# Side-chain swaps in a nanobody against an HMA domain

The target is an HMA domain-containing protein from a Gemmatimonadota bacterium.

Target sequence: MMKKQLNVNGMSCGHCVSHVRSALEEVEGVSRADVSLEERHADVTLASEVSDEALIAAVQGAGYEAQIRHS

Starting nanobody, numbered sequentially along the chain: QVQLVESGGGLVQAGGSLKVSCAASGRGIHLYVIAWFRQAPGKEREFVSGIYGGRYIRYADSVKGRFTISRDNTKNTVSLQMDSLKPEDTAVYYCAALRLGGGSLTDAEDFKYWGQGTQVTVSS

Predicted starting complex, target first:
């Protein structure tokens, strides 16, 4: 499976969504990030293997908290 | 696409302190692992310290407790405060950037973006 999901905490507006999306899409191996303010999560589509730590670090760098969502 | 410029190097006596700074342009530094490497004459570049994400910080064993790395996203800068300096710390200090997910922060060969370096000289 070439996708990972994250819970994203601290987003309060559309500007926050844009920052998180941009940060995730700059991670090497990420092809796109679909971020939902209302559901407080991000769906990350991967082009290659990307560590959970790298994805979490990207969201933290944008100013928010994240954890991998397990289903 | 990110450009890095170091500043703050100089000559200092052993036991003294110095702060080097890395100013980034083109892209926000929060998108990268930012690391300091240093190179003494005749030696390979060696990892000194790195910072990434919201709170991940790493130091080489040789500088732990003496050096402090910090990041200011508003000014788009990373700084390295160097205290209790020793002659062995004499080197050119380089700021480097690696995309998150792009490799190991301690391996200079993984870093794609480099500054020109700033000289730090510690006299005995």
């Amino acid at each position: 499976m070439m996708k990972k999901q994250l819970n994203v905490n601290g987003m309060s507006c559309g500007h926050c969504v844009s920052h998180v999306r941009s940060a995730l899409e700059e991670v090497e191996g990420v092809s796109r990030a679909d971020v939902s303010l209302e559901e407080r999560h991000a769906d990350v589509t991967l082009a290659s293997e990307v560590s959970d730590e790298a994805l979490i670090a990207a969201v933290q760098g944008a100013g928010y908290e994240a954890q991998i969502r397990h289903s | 696409q990110v450009q890095l410029v170091e500043s703050g190097g100089g000559l200092v006596q052993a036991g003294g302190s110095l702060k080097v700074s890395c100013a980034a342009s083109g892209r926000g530094i929060h998108l990268y692992v930012i690391a300091w490497f240093r190179q003494a004459p005749g030696k390979e570049r060696e990892f000194v310290s790195g910072i990434y994400g919201g709170r991940y910080i790493r130091y080489a064993d040789s500088v732990k407790g003496r050096f402090t790395i910090s990041r200011d996203n508003t000014k788009n800068t990373v700084s390295l405060q160097m205290d209790s300096l020793k002659p062995e710390d004499t080197a050119v200090y380089y700021c480097a950037a690696l995309r998150l997910g792009g490799g190991s922060l301690t391996d200079a060969e993984d870093f794609k973006y480099w500054g020109q370096g700033t000289q730090v000289t510690v006299s005995s």

The structures are computed rather than measured, so every effect on binding is a prediction.

1. The variant with phenylalanine in place of the binder's Leu105, in CDR3, shows a predicted gain in affinity. Leucine has no lasting contact, whereas the ring lies against Glu53, Ala54 and Ala57 on a target helix, plausibly covering exposed nonpolar surface. The pose shifts: binder Tyr56 gains a hydrogen bond and Arg58 a salt bridge to target Glu53, while CDR1 loses several contacts. This variant becomes the working design.

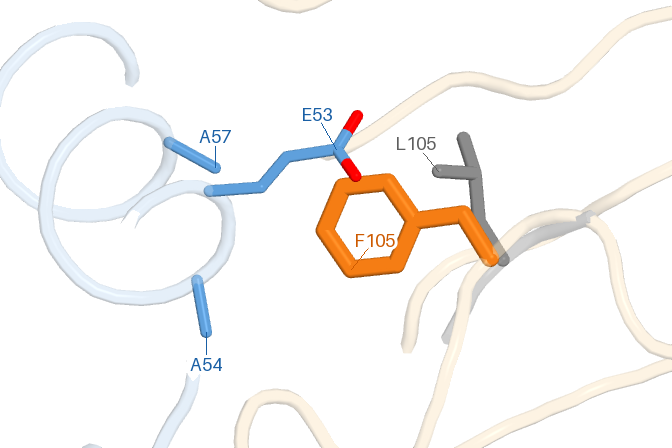
Phenylalanine (orange) in place of Leu105 (gray) beside target Glu53, Ala54 and Ala57 (blue), with the old binder laid onto the new pose. Only one of the repeated predictions is pictured each time, with dashes for its possible hydrogen bonds; the text follows the consensus of the predictions, so the two can differ.

2. If glutamate is put in place of Gly54, in CDR2, the target is expected to find the binder a comparable partner. Glycine makes no persistent contact. Glutamate forms a hydrogen bond with target Gly61, but between backbones, without using its charge. Binder Arg55 also gains a salt bridge to target Glu65. These additions bring no clear benefit, and the swap is set aside.

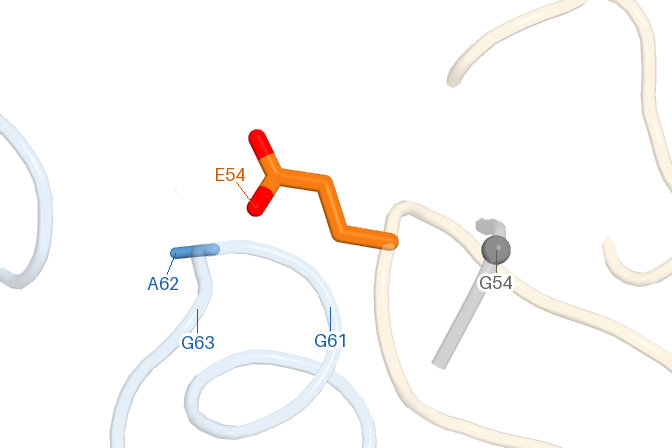
Glutamate in place of Gly54, with target Gly61, Ala62 and Gly63.

3. With phenylalanine in place of Tyr56 and leucine in place of Phe105, predicted binding deteriorates sharply. No reliable pose emerges. The pair removes both the hydroxyl that bonds to target Glu53 and the ring that covers target Ala54 and Ala57. Their shares in the loss cannot be separated, and neither swap is kept.

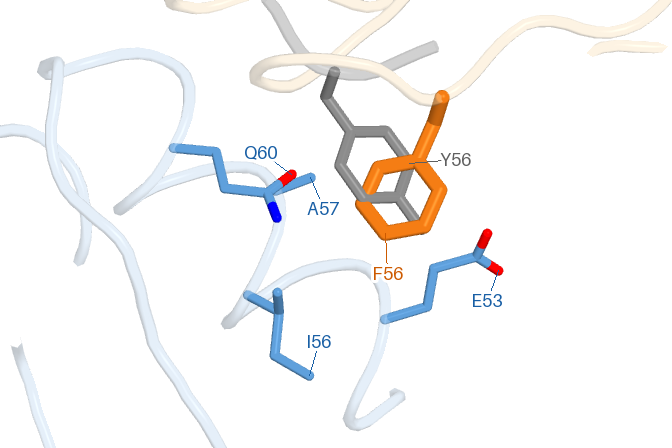
Phenylalanine in place of Tyr56, with target Glu53, Ile56, Ala57 and Gln60.

4. In the variant with valine in place of Tyr56, tyrosine in place of Arg99 and arginine in place of Gly102, the modeled interaction is greatly weakened. The binder cannot be placed with confidence. Valine is much shorter than the ring that spans target Glu53, Ala57 and Gln60, and tyrosine lacks the charge of Arg99, which bonds to the backbone of target Glu26. Gly102 only grazes target Glu28. No single cause stands out, and all three swaps are dropped.

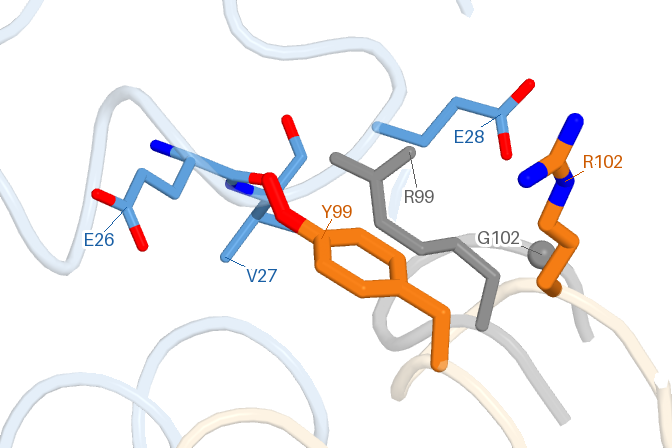
Tyrosine in place of Arg99 and arginine in place of Gly102, with target Glu26, Val27 and Glu28.

5. Given glutamate in place of Gly54 and lysine in place of Gly102, the binder is predicted to outperform the working design. Glu54 repeats its backbone bond with target Gly61. Lys102 reaches target Glu49, an acidic neighbor suited to its charge, although no salt bridge is seen. Beside it, binder Gly101 gains hydrogen bonds to target Ser51. Since Glu54 alone is neutral, lysine probably supplies the gain, perhaps with its help. Both swaps join the working design.

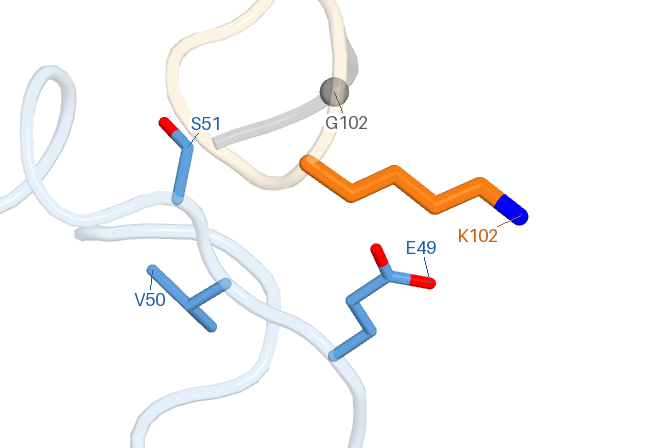
Lysine in place of Gly102 near target Glu49, Val50 and Ser51, with the old binder laid onto the new pose.

6. The variant with isoleucine in place of Leu31, tyrosine in place of Gly53 and valine in place of Arg99 shows a large predicted loss of affinity. It has no dependable pose. Leu31 and Arg99 both meet target Glu26 in the working design, and valine cannot supply arginine's side-chain hydrogen bond. Tyrosine also adds bulk where glycine skims target Gly61. Any of these could matter, and none is retained.

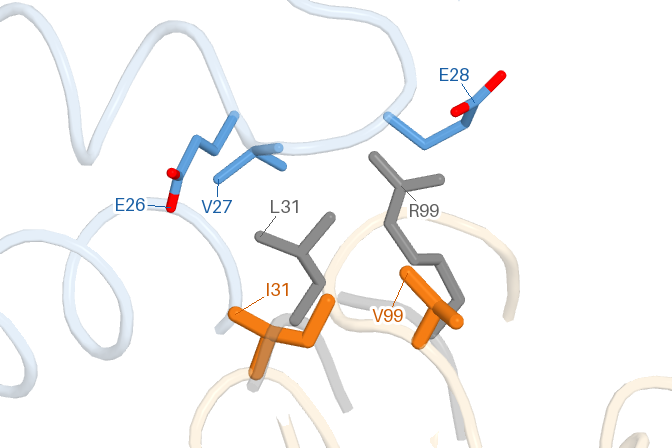
Valine in place of Arg99 and isoleucine in place of Leu31, with target Glu26, Val27 and Glu28.

7. If asparagine is put in place of Tyr56 and isoleucine in place of Gly101, the target is expected to find the binder a far looser partner. The pose becomes uncertain. Asparagine gives up the aromatic surface against the target helix, while branched isoleucine may restrict the backbone that bonds to target Ser51. Either could be responsible, and the working design stands.

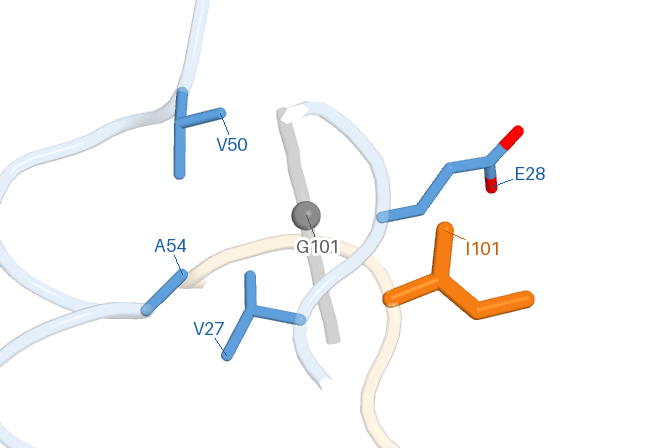
Isoleucine in place of Gly101, with target Val27, Glu28, Val50 and Ala54.

8. With alanine in place of Glu54, asparagine in place of Arg55 and glutamate in place of Phe105, predicted binding remains comparable. Alanine keeps the backbone bond with target Gly61. Asparagine loses the salt bridge to target Glu65 but forms a backbone bond with target Gln60, and Glu105 still touches target Glu53 and Ala54. CDR3 releases target Glu49 and Ser51, while binder Arg99 gains a salt bridge to target Glu28. Gains and losses appear to cancel, and the swaps are not adopted.

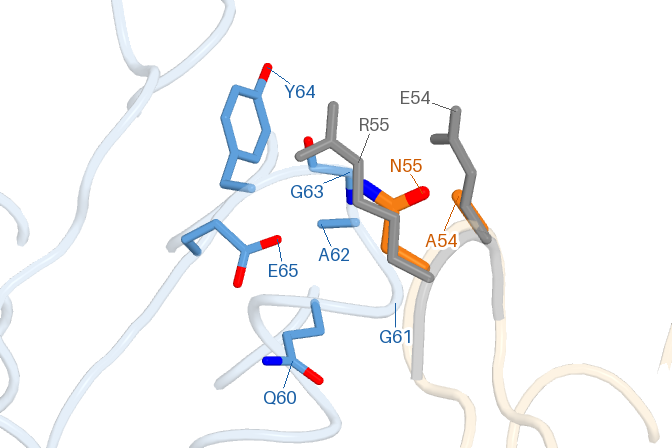
Asparagine in place of Arg55 and alanine in place of Glu54, with target Gln60 through Glu65.

9. In the variant with arginine in place of Tyr52, in CDR2, the modeled interaction is severely weakened. No credible pose remains. Tyrosine rests on target Ala57 and Gly61, whose small size leaves a flat patch on the helix. A flexible, charged side chain probably suits that patch poorly. Tyr52 stays.

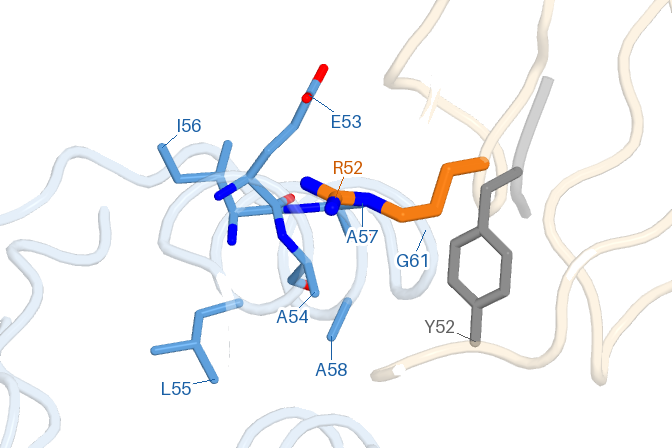
Arginine in place of Tyr52 near target Ala57, Ala58 and Gly61, with the variant laid onto the earlier design's pose.

10. Given asparagine in place of Gly53, the binder is predicted to fall far short of the working design. The new side chain only brushes target Ala57, Gln60 and Gly61, yet the pose shifts. Binder Arg55, Tyr56 and Leu100 lose close contact with target Gly63, Gln60 and Val27, respectively. The loop may need glycine's small size or backbone freedom here, which would also fit trial 6. Gly53 stays.

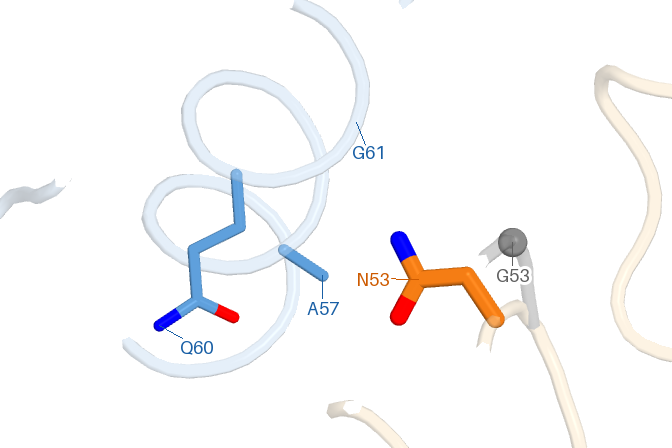
Asparagine in place of Gly53 near target Ala57, Gln60 and Gly61, with the old binder laid onto the new pose.

11. The variant with arginine in place of Leu31, in CDR1, shows a predicted loss of affinity. Leucine sits against target Glu26, but arginine hardly reaches it despite the opposite charge. Binder Arg99 gains a salt bridge to target Glu28, while CDR3 lets go of target Glu49 and Ser51. Leucine's fit may help hold that neighboring loop in position. The swap is dropped.

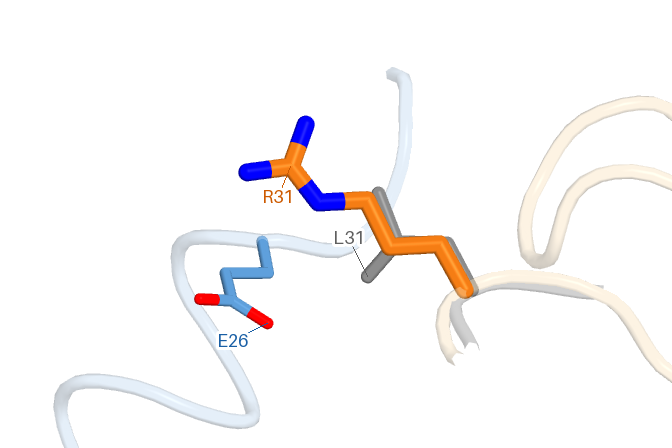
Arginine in place of Leu31, with target Glu26.

12. If asparagine is put in place of Leu31 and leucine in place of Glu54, the target is expected to find the binder a much looser partner. Leu54 preserves the backbone bond with target Gly61 and adds contact with target Gly63. Asn31 scarcely meets target Glu26, and CDR3 again releases target Glu49 and Ser51. The resemblance to trial 11 points toward position 31 without isolating it. Neither swap is kept.

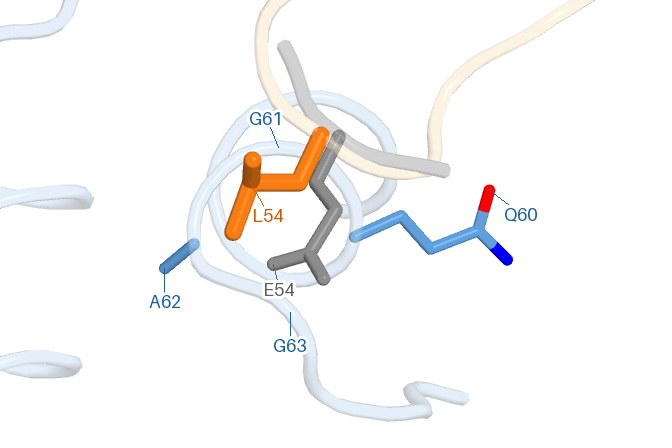
Leucine in place of Glu54, with target Gln60, Gly61, Ala62 and Gly63.

13. With methionine in place of Tyr52 and valine in place of Leu100, predicted binding deteriorates greatly. No trustworthy pose is found. In the working design, Leu100 nestles among target Val27, Ala54 and Ala58 and makes a backbone bond with target Glu28. Valine may be too short for this hydrophobic site, and methionine lacks the ring that covers target Ala57 and Gly61. The effects are inseparable, and both swaps are discarded.

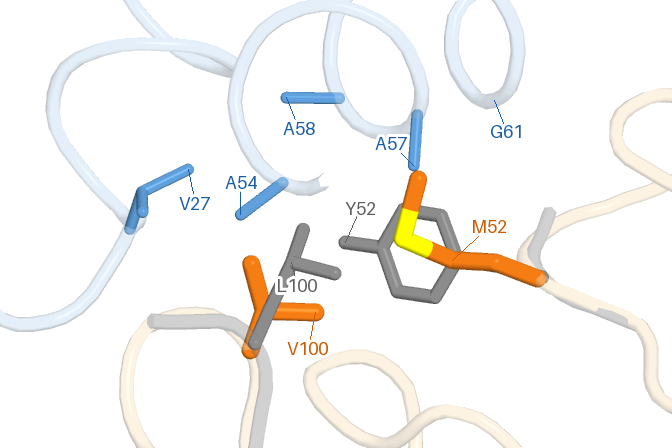
Valine in place of Leu100 and methionine in place of Tyr52 near target Val27, Ala54, Ala57, Ala58 and Gly61, with the variant laid onto the earlier design's pose.

14. In the variant with phenylalanine in place of Arg99, the modeled interaction is weakened. The ring maintains contact with target Glu28 but cannot donate a hydrogen bond to the backbone of target Glu26. That bond, and a positive charge beside two glutamates, probably explain the preference for arginine. Arg99 stays.

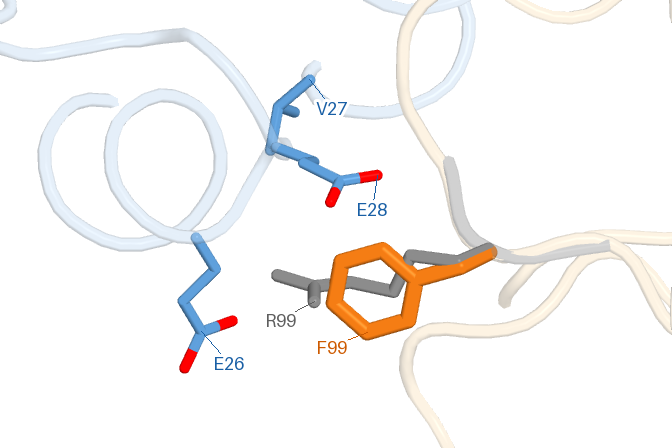
Phenylalanine in place of Arg99, with target Glu26, Val27 and Glu28.

15. Given arginine in place of Gly103, in CDR3, the binder is predicted to underperform the working design. Glycine lightly touches target Ser51, and arginine finds no lasting partner. The contacts do little to explain the loss, though the loop may favor a flexible residue. The swap is not kept.

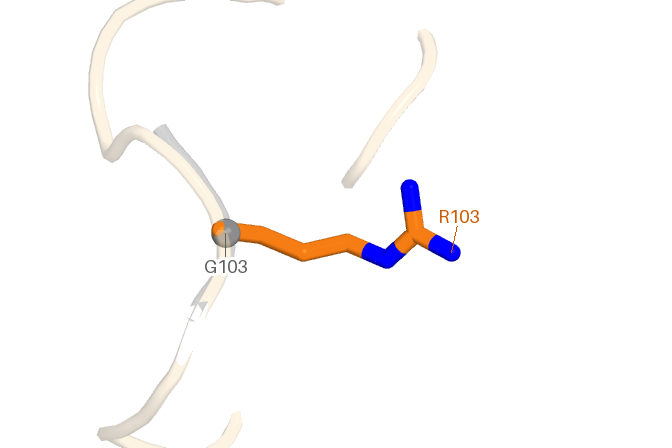
Arginine in place of Gly103, with no target residue near enough to be drawn.

16. The variant with phenylalanine in place of Tyr52, lysine in place of Arg55 and phenylalanine in place of Tyr56 shows a predicted gain in affinity. Both rings keep their footing on the target helix, although position 56 loses its hydrogen bond to target Glu53. Lysine gives up the salt bridge to target Glu65 and gains a backbone bond with target Gln60, to which binder Arg58 now also bonds. Binder Phe105 withdraws from target Ala54 and Ala57. No one swap can be credited, but the hydroxyl lost in trial 3 appears dispensable in this setting. All three enter the working design.

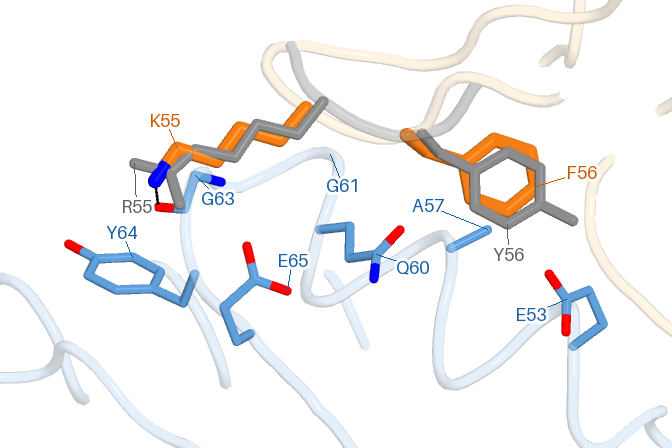
Lysine in place of Arg55 and phenylalanine in place of Tyr56, with target Glu53, Ala57, Gln60, Gly63 and Glu65.

17. If threonine is put in place of Lys55 and methionine in place of Phe56, the target is expected to find the binder a far looser partner. Threonine bonds to the backbone of target Gln60 but loses target Gly63, and methionine no longer reaches target Glu53. The backbone-to-backbone bonds with target Gln60, Gly61 and Ser51 also disappear. The pair seems to unsettle both CDR2 and CDR3, and it is dropped.

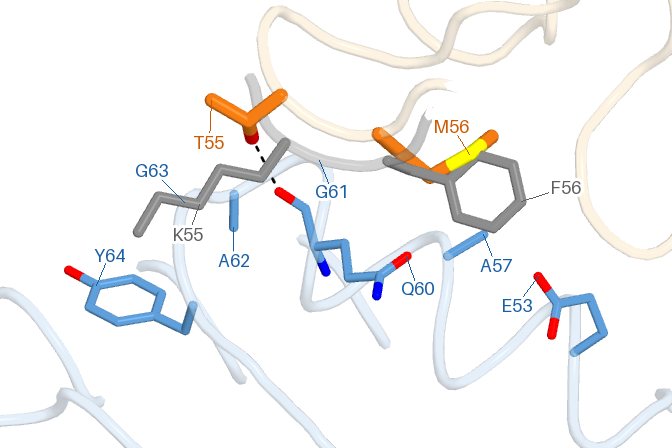
Threonine in place of Lys55 and methionine in place of Phe56, with target Glu53, Ala57, Gln60, Gly61 and Gly63.

The best design is that of trial 16, which differs from the start by Phe52, Glu54, Lys55, Phe56, Lys102 and Phe105. It is predicted to bind far better than the starting nanobody, with moderate confidence in the modeled interface.

Final sequence: QVQLVESGGGLVQAGGSLKVSCAASGRGIHLYVIAWFRQAPGKEREFVSGIFGEKFIRYADSVKGRFTISRDNTKNTVSLQMDSLKPEDTAVYYCAALRLGKGSFTDAEDFKYWGQGTQVTVSS

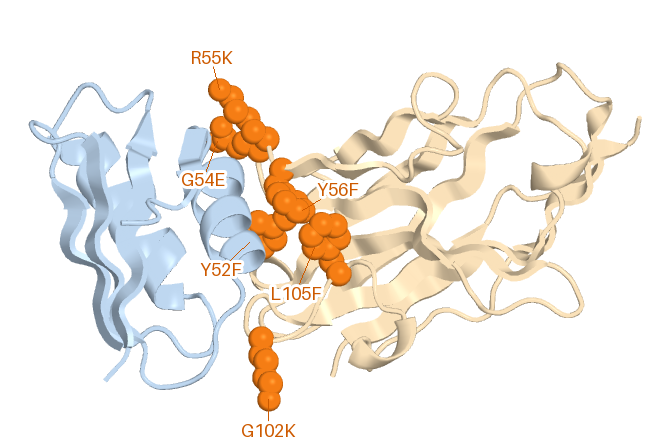
The final complex, with the target pale blue, the binder pale orange and the side chains that differ from the start as orange spheres.

The predictions favor a binder that covers the target helix around Ala57 with nonpolar side chains: aromatic rings at binder positions 52 and 56, and leucine at 100. Phenylalanine improves on leucine at 105, though its contacts vary and it may be replaceable. Backbone hydrogen bonds secure the edges, from binder positions 54 and 55 to target Gly61 and Gln60, and from 100 and 101 to target Glu28 and Ser51. Basic side chains are favored where they reach acidic surface, with binder Arg58 at target Glu53, Arg99 at Glu26 and Glu28, and Lys102 at Glu49. The salt bridge to target Glu65 appears optional.

The same predictions argue against adding positive charge indiscriminately, since arginine fares poorly at binder positions 31, 52 and 103. They favor keeping Leu31 and the glycines at 53 and 103. On the weaker evidence of combined swaps, they also discourage replacing Gly101, shortening Leu100 or removing the ring at 56.